Tuning a nanobody against an Aha1-like domain protein

The target is an Activator of Hsp90 ATPase homologue 1/2-like C-terminal domain-containing protein, and the sequence used here may be one domain of it.

Target sequence: MNAPAVIHLEHRYSAPPSAVWRALTDPELHARWWAPGDVRAVVGHRFELDMGPWGKQACEVLAVEAERLLSYRFAIGKLDTIITWRLTPEGAGTLLTLTHEGFNLDSASGKSAFEGMKPGWPKVLERLGTTL

The site spans helices, strands and loops. It takes in the target's stretch from Pro27 to Asp38, the turn around Gly52, Pro53 and Trp54, and a helical surface between Gly116 and Arg127.

Starting nanobody: EVQLVESGGGLVQPGGSLTLSCAASGFTSSIISMAWYRQAPGKKRELVAGIDRLIMTIYADSVKGRFTISRDNAKNSVYLQMNSLRAEDTAVYYCAAWAVNPSNGTTSVPYWGQGTLVTVSS

Structure prediction before any mutation:
Amino acid sequence: MNAPAVIHLEHRYSAPPSAVWRALTDPELHARWWAPGDVRAVVGHRFELDMGPWGKQACEVLAVEAERLLSYRFAIGKLDTIITWRLTPEGAGTLLTLTHEGFNLDSASGKSAFEGMKPGWPKVLERLGTTL
Amino acid sequence: EVQLVESGGGLVQPGGSLTLSCAASGFTSSIISMAWYRQAPGKKRELVAGIDRLIMTIYADSVKGRFTISRDNAKNSVYLQMNSLRAEDTAVYYCAAWAVNPSNGTTSVPYWGQGTLVTVSS
Repeated sequence: MNAPAVIHLEHRYSAPPSAVWRALTDPELHARWWAPGDVRAVVGHRFELDMGPWGKQACEVLAVEAERLLSYRFAIGKLDTIITWRLTPEGAGTLLTLTHEGFNLDSASGKSAFEGMKPGWPKVLERLGTTL
Repeated sequence: EVQLVESGGGLVQPGGSLTLSCAASGFTSSIISMAWYRQAPGKKRELVAGIDRLIMTIYADSVKGRFTISRDNAKNSVYLQMNSLRAEDTAVYYCAAWAVNPSNGTTSVPYWGQGTLVTVSS
């Protein structure tokens, strides 16, 4: 039995944590760097991310610590992974840590998603920076 | 007026190659992603390849290693390079695009082209 696959990345922004937090939690900004969806920093909030040819992906917020942590289930009933965003102040800027975990590499869909998202996340994080 | 215009379809021998192009025009909101679908006679329309604005891609298993999707953001165009074509690739190929819904920025709206026929026959 293989351990679930995990994507772990760090990215530094010159903007303060409050600005990065808005990009993660304001739907208008979120659509500019990743995908349209009614994201909110409220535990238990359910929303969908509209990922075009990948379809709409059901999500549910698991944890919120304002300007420090946002975690939600991603692609419920399909991939069943967890995305965790963590923000740590670094001087006037921010260290963002992304953990996307729980990919099932034994399934075709889980393996395909992991292979696509692992190289894709760095580009998404670069685009996040353009919104700050 | 929103338009997706496909080109590049045609008749080709098995093992041959074709490049499909799709040009998007008239969009007033951001295009999130573009894709190629195909529909053979008597079959359901199926995803062939998709690409988002960050160059993340998806492929149907039947075309992996043979087809490559690419995107030119400056021209709002998407391309499908089809190599090692087989008889089972014969279909009408449709371009699709998802754009941010101007009335509700938390959703997208899909748009479809008219299709271009690809026939693989010896």

Residues are numbered sequentially along each chain, with no antibody numbering scheme. Every structure and binding outcome described here comes from a structure prediction model, and none is an experimental measurement. Each round makes one or two swaps in the best design so far, called the reference, and compares the variant with it.

Round 1. R53G in CDR2 is paired with G105D in CDR3. The binder's Arg53 hydrogen-bonds to the backbone of target Ala31 and Arg32 but lies near the like charge of Arg127, while its Gly105 only grazes target Ala31, Pro36 and Gly37. Computed binding is essentially unchanged, and the starting design remains the reference. Gly53 makes no lasting contact, and Asp105 rests against target Glu28, another acid. Removing the arginine may trade hydrogen bonds for relief from repulsion, though the effects of the two swaps cannot be separated.

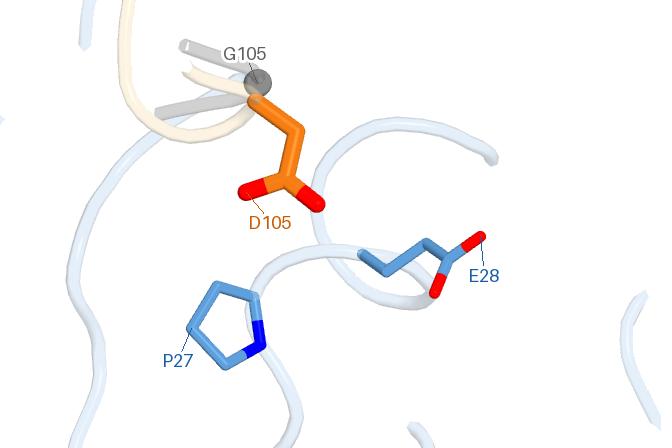
G105D beside target Pro27 and Glu28, with the old side chain in gray, the new one in orange and target residues in blue. These views use one predicted model apiece and draw its polar contacts as dashes; some don't hold up in repeat predictions, and the text doesn't count them.

Round 2. S33V in CDR1 comes with L54Y in CDR2. Binder Ser33 sits against target Pro53, and binder Leu54 against target Val124 and Arg127. Predicted affinity falls sharply, so the pair is dropped. The model cannot place this variant with confidence, which leaves no new contacts to read. Both swaps add bulk, and either could be crowding the interface.

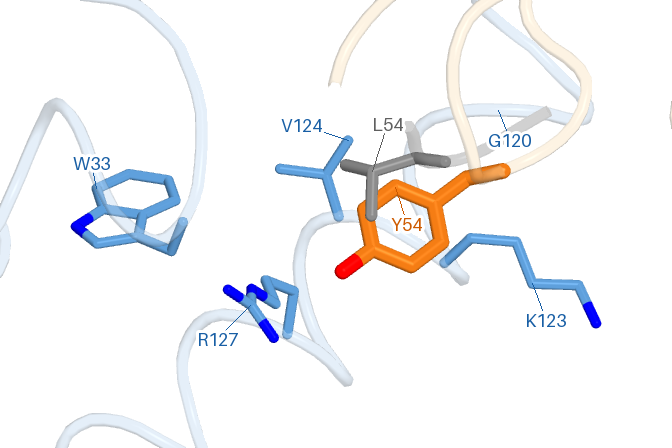
L54Y with target Trp33, Gly120, Lys123, Val124 and Arg127.

Round 3. D52A trims a CDR2 aspartate that lies against target Trp54. The variant underperforms badly in silico, and Asp52 stays. No reliable bound arrangement emerges. Since the swap is made alone, the lost carboxylate appears to matter, perhaps for its fit beside the tryptophan or for holding CDR2 in shape.

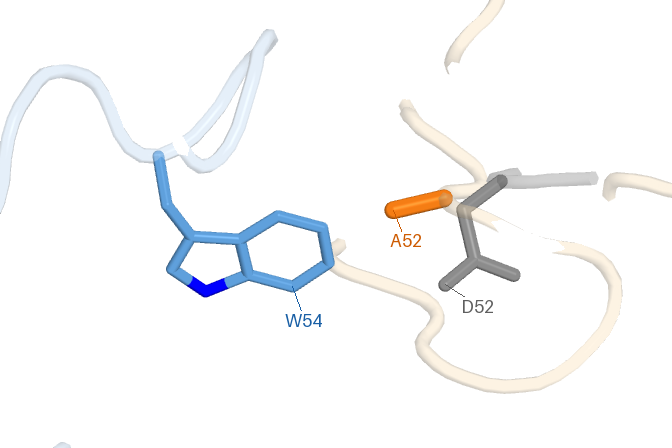
D52A next to target Trp54.

Round 4. L54Y is now combined with W98Y in CDR3. The binder's Leu54 touches target Val124 and Arg127, and its Trp98 covers target Gly52 and Pro53. Predicted affinity rises, and both swaps enter the reference. Tyr54 keeps the leucine's contacts, leans on target Lys123 as well, and hydrogen-bonds to the backbone of target Trp33, while its own backbone bonds to Lys123. Tyr98 covers the same residues as the tryptophan. A ring tipped with a hydroxyl plausibly suits the mix of hydrocarbon and backbone around Tyr54, but neither swap can claim the gain alone. With Tyr54 accommodated here, S33V becomes the likelier cause of the loss in round 2.

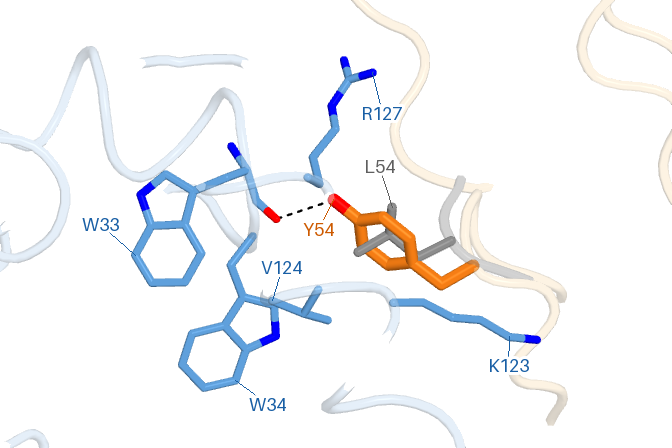
L54Y among target Trp33, Trp34, Lys123, Val124 and Arg127.

Round 5. S33A removes the hydroxyl from the binder serine that meets target Pro53. The predicted effect is positive, and Ala33 is carried forward. The alanine still touches the proline, while binder Arg53 gives up its hydrogen bond to target Arg32. A proline ring offers a hydroxyl no partner, so a plain methyl group is probably the better match. Valine is also nonpolar, but its branch may have been too bulky in round 2.

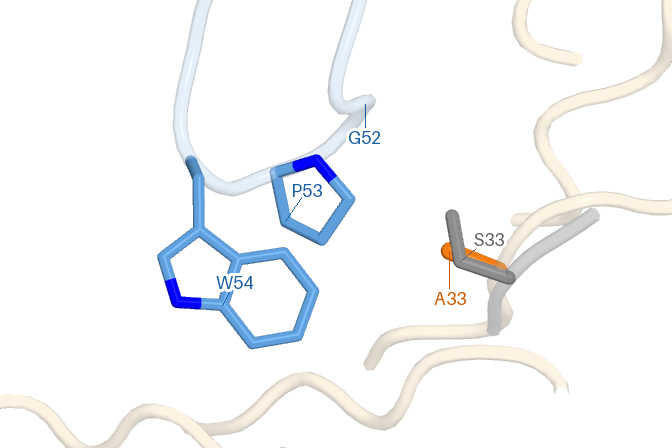
S33A facing target Gly52, Pro53 and Trp54.

Round 6. I32Y and A35V enlarge two CDR1 residues. Binder Ile32 rests on target Pro36, and binder Ala35 on target Pro53. The variant is far inferior by the score and is set aside. Tyr32 keeps Pro36, reaches target Gly52 and hydrogen-bonds to the backbone of target Asp50, and Val35 still meets Pro53. Elsewhere, binder Arg53 comes against target Arg127, and binder Met56 loses target Met117. The extra bulk may shift the nanobody and press like charges together, a reminder that new local contacts need not improve the whole interface.

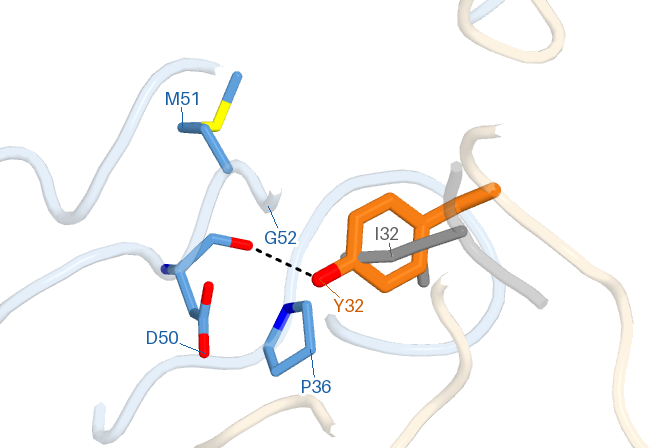
I32Y with target Pro36, Asp50, Met51 and Gly52.

Round 7. D52Y puts an aromatic ring in place of the binder aspartate beside target Trp54. Computed binding goes down steeply, and the reference stands. Tyr52 hydrogen-bonds to the backbone of target Trp34 and lies against the target's Trp34, Ala35 and Met51. Meanwhile binder Tyr54 loses its bond to target Trp33 and its packing with Lys123 and Val124, and binder Arg53 presses on target Arg127. The new ring seems to make room for itself at its neighbors' expense. With alanine also disfavored, this position appears to need something of aspartate's size or charge.

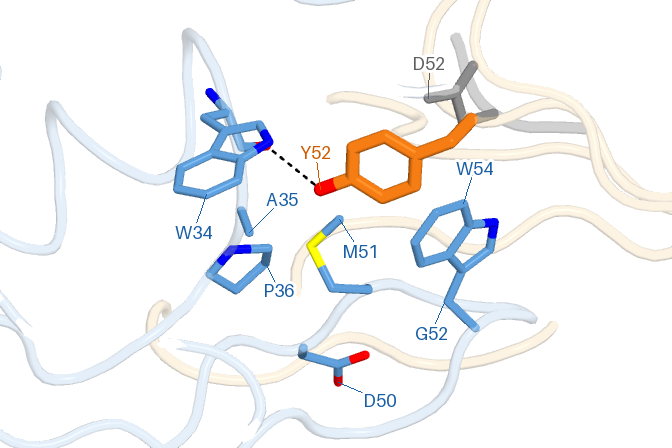
D52Y amid target Trp34, Ala35, Pro36, Asp50, Met51, Gly52 and Trp54.

Round 8. G50T adds a side chain to a CDR2 glycine that only brushes target Pro53 and Trp54. The predicted effect is strongly negative, so Gly50 is kept. The model finds no convincing way to seat the variant. Glycine may be valuable here for the space it leaves, which a branched threonine would fill.

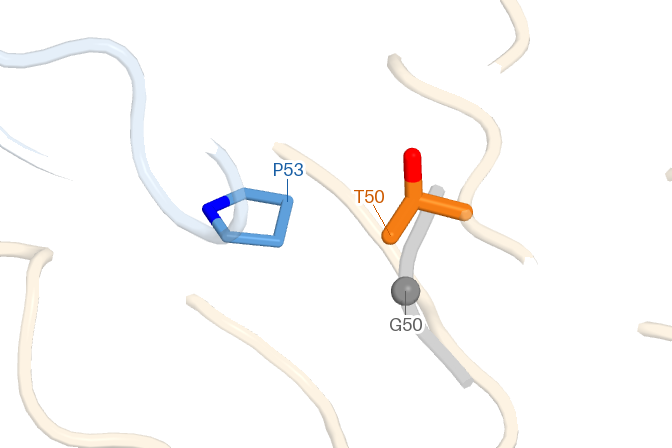
G50T near target Pro53.

Round 9. I58D in CDR2 is joined by G105P in CDR3. Binder Ile58 lies against target Trp54, and binder Gly105 skims target Pro27, Ala31, Pro36 and Gly37. This variant underperforms the reference by a wide margin in silico and is discarded. Its placement is too uncertain to assign contacts. An acid would take away hydrophobic cover from the tryptophan, and a proline could distort CDR3, so either or both may be responsible.

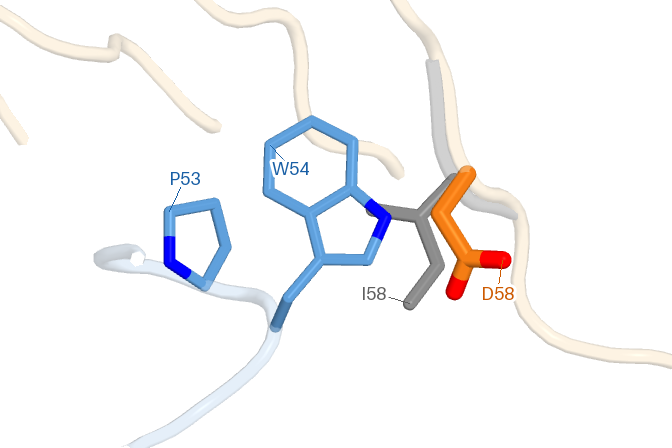
I58D with target Pro53 and Trp54, the variant overlaid on the earlier design's pose.

Round 10. T106W replaces a CDR3 threonine that nestles against target Pro27, Gly37 and Asp38 and shares a backbone-to-backbone hydrogen bond with Gly37. Predicted affinity falls, and Thr106 stays. Trp106 preserves all those interactions and also reaches target Glu28, so the contacts do not account for the decline.

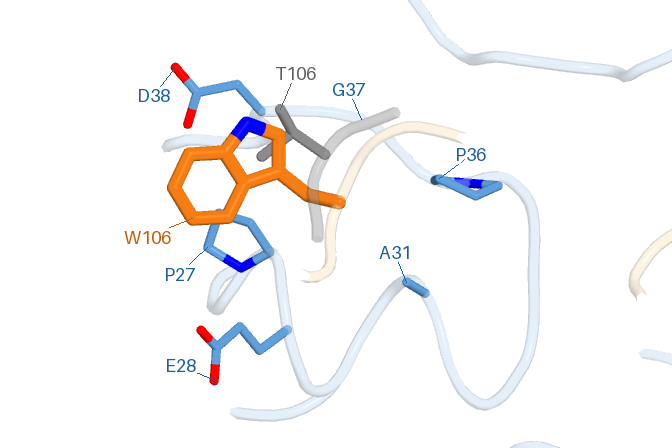
T106W with target Pro27, Glu28, Ala31, Pro36, Gly37 and Asp38.

Round 11. T57E and Y98D introduce acids into CDR2 and CDR3. Binder Thr57 has only glancing contact with target Trp54, whereas binder Tyr98 covers target Gly52 and Pro53. Computed binding goes down a long way, and neither swap is kept. Glu57 remains peripheral. Asp98 touches Gly52 but no longer Pro53, and binder Ala35 loses that proline too. Uncovering the proline is the likeliest explanation, although a cost from Glu57 cannot be excluded.

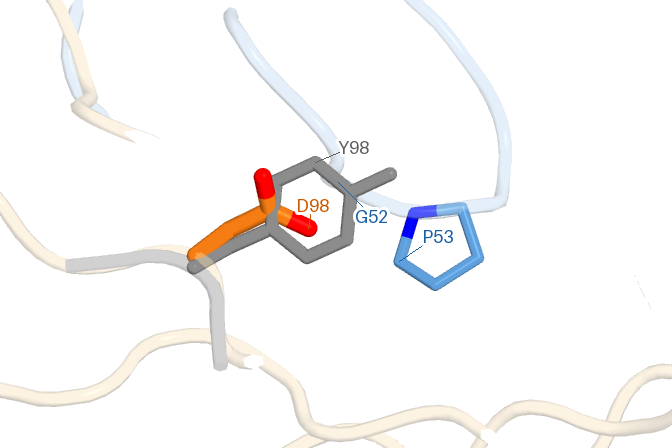
Y98D beside target Gly52 and Pro53.

Round 12. T106F places a phenyl ring where the binder's threonine meets target Pro27, Gly37 and Asp38. By the score, the variant is inferior, and the reference is unchanged. Phe106 touches the same residues and retains the backbone bond to Gly37. Again the contacts offer no explanation, but together with round 10 the result suggests that aromatic rings sit awkwardly here.

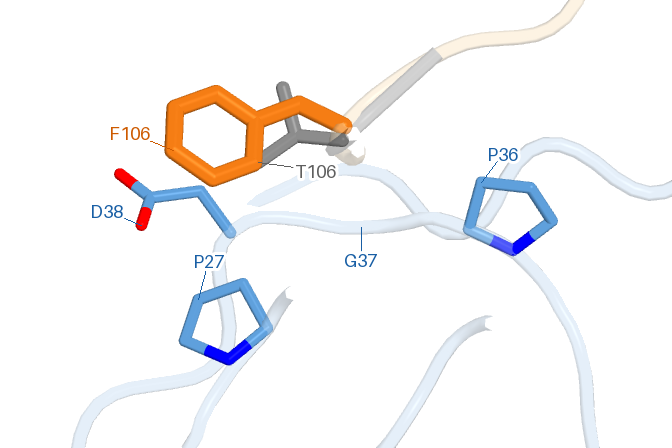
T106F with target Pro27, Pro36, Gly37 and Asp38.

Round 13. I51L and R53G both alter CDR2. Binder Ile51 hardly reaches target Trp54, and binder Arg53, still near target Arg127, now hydrogen-bonds to the backbone of target Ala31 and Trp34. There is a large fall in predicted affinity, and the pair is rejected. Leu51 stays marginal, Gly53 has no stable contact, and binder Tyr54 loses both its bond to target Trp33 and its contact with Val124. R53G was part of a neutral pair in round 1, so the arginine may matter more once there is a Tyr54 to position. Alternatively, I51L may disturb the loop, or G105D may have masked a cost earlier.

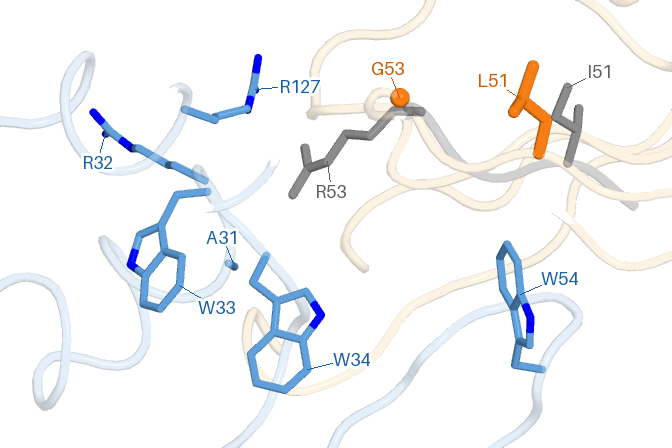
R53G and I51L with target Ala31, Arg32, Trp33, Trp34, Trp54 and Arg127.

Round 14. T106L tries an aliphatic side chain at the binder threonine that contacts target Pro27, Gly37 and Asp38. The predicted effect is roughly neutral, and the reference keeps Thr106. Leu106 rests on Pro27 and Asp38 and holds the backbone bond to Gly37, though it no longer packs against that glycine. The threonine hydroxyl thus seems dispensable, and the aromatic swaps probably suffered from their size or shape.

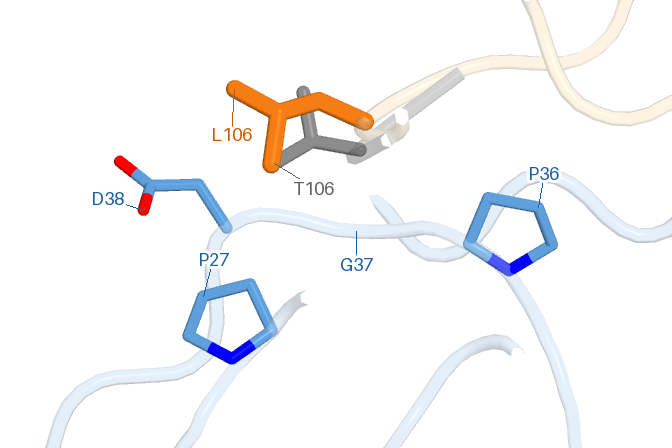
T106L alongside target Pro27, Pro36, Gly37 and Asp38.

Round 15. G50R and R53Y are made together in CDR2. Binder Gly50 lightly touches target Pro53 and Trp54, and binder Arg53 bonds to the backbone of target Ala31 and Trp34, close to Arg127. In silico the variant underperforms severely, and both swaps are dropped. No trustworthy complex is predicted. As in round 8, a side chain at binder position 50 may obstruct the target, but replacing Arg53 could also contribute.

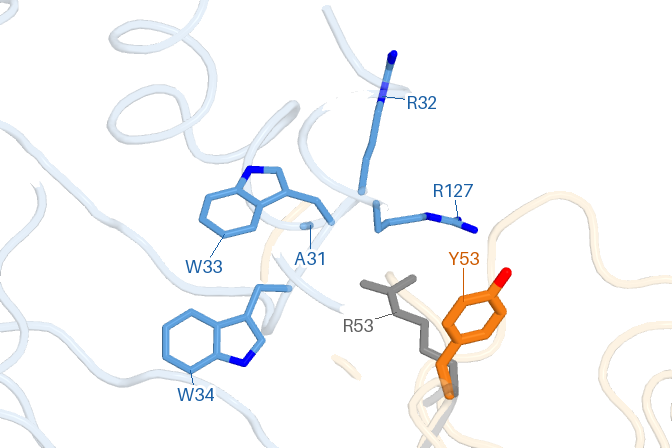
R53Y with target Ala31, Arg32, Trp33, Trp34 and Arg127, the variant overlaid on the earlier design's pose.

Round 16. I55D puts an acid in place of a CDR2 isoleucine that lies on target Pro119, Gly120 and Lys123. Computed binding goes up, and the variant becomes the reference. Asp55 exchanges that packing for a salt bridge with Lys123. On this positively charged stretch of helix, a complementary charge seems to be worth more than the hydrophobic contact it replaces.

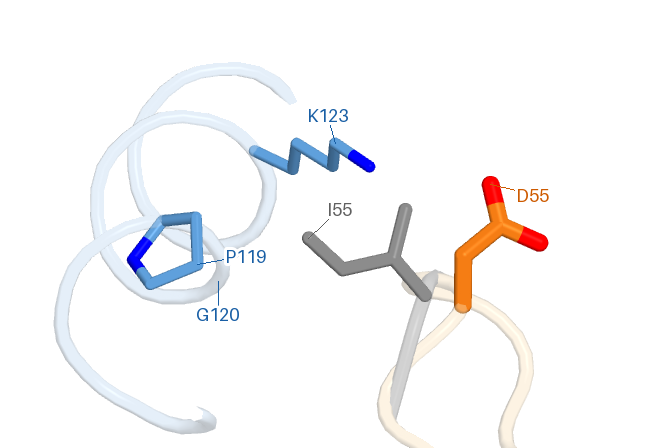
I55D beside target Pro119, Gly120 and Lys123.

The best design overall is the one from round 16, carrying S33A, L54Y, I55D and W98Y. It is far superior to the start by the score, and its interface is predicted with confidence.

Final nanobody: EVQLVESGGGLVQPGGSLTLSCAASGFTSSIIAMAWYRQAPGKKRELVAGIDRYDMTIYADSVKGRFTISRDNAKNSVYLQMNSLRAEDTAVYYCAAYAVNPSNGTTSVPYWGQGTLVTVSS

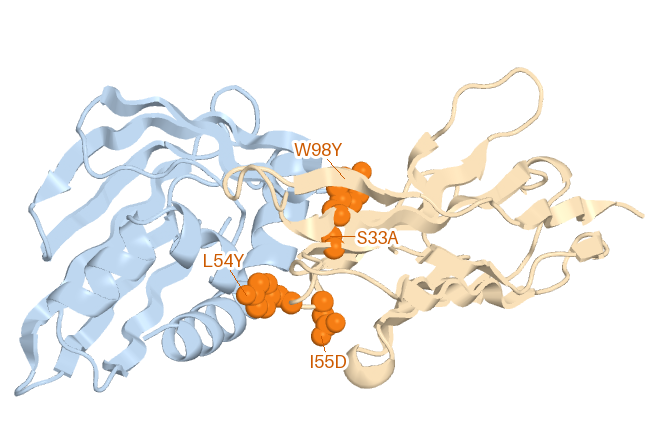
The whole final complex, with the target in pale blue, the binder in pale orange and the side chains that differ from the start as orange spheres.

Around the target's Pro53, the predictions favor a close, largely nonpolar fit: alanines at binder positions 33 and 35, framework Leu47, an aromatic ring at 98 and a glycine at 50. The neighboring target Trp54 is met by binder Asp52, Met56 and Ile58, with Met56 also reaching target Gly116 and Met117. Asp52 is best left alone, since both a smaller and a larger replacement sharply lower predicted affinity.

Along the target helix bearing Lys123 and Arg127, the favored binder has a tyrosine at 54, combining packing with hydrogen bonds, and an aspartate at 55 to pair with the lysine. Keeping binder Arg53 for its bonds to the target backbone is the safer choice, despite the nearby positive charge. In CDR3, position 106 bonds through its backbone to target Gly37 and accepts threonine or leucine, while binder Ser108 hydrogen-bonds to target Asp50 and binder Val100 touches target Ala31.

The predictions argue against aromatic rings at binder position 106 and against filling the space at 50. Paired swaps also counsel against extra bulk at binder positions 32, 33 and 35, and against acids at 58 or 98. In these models, a new charge helps where it meets an opposite one, and a larger side chain is worth having only if it leaves the surrounding contacts in place.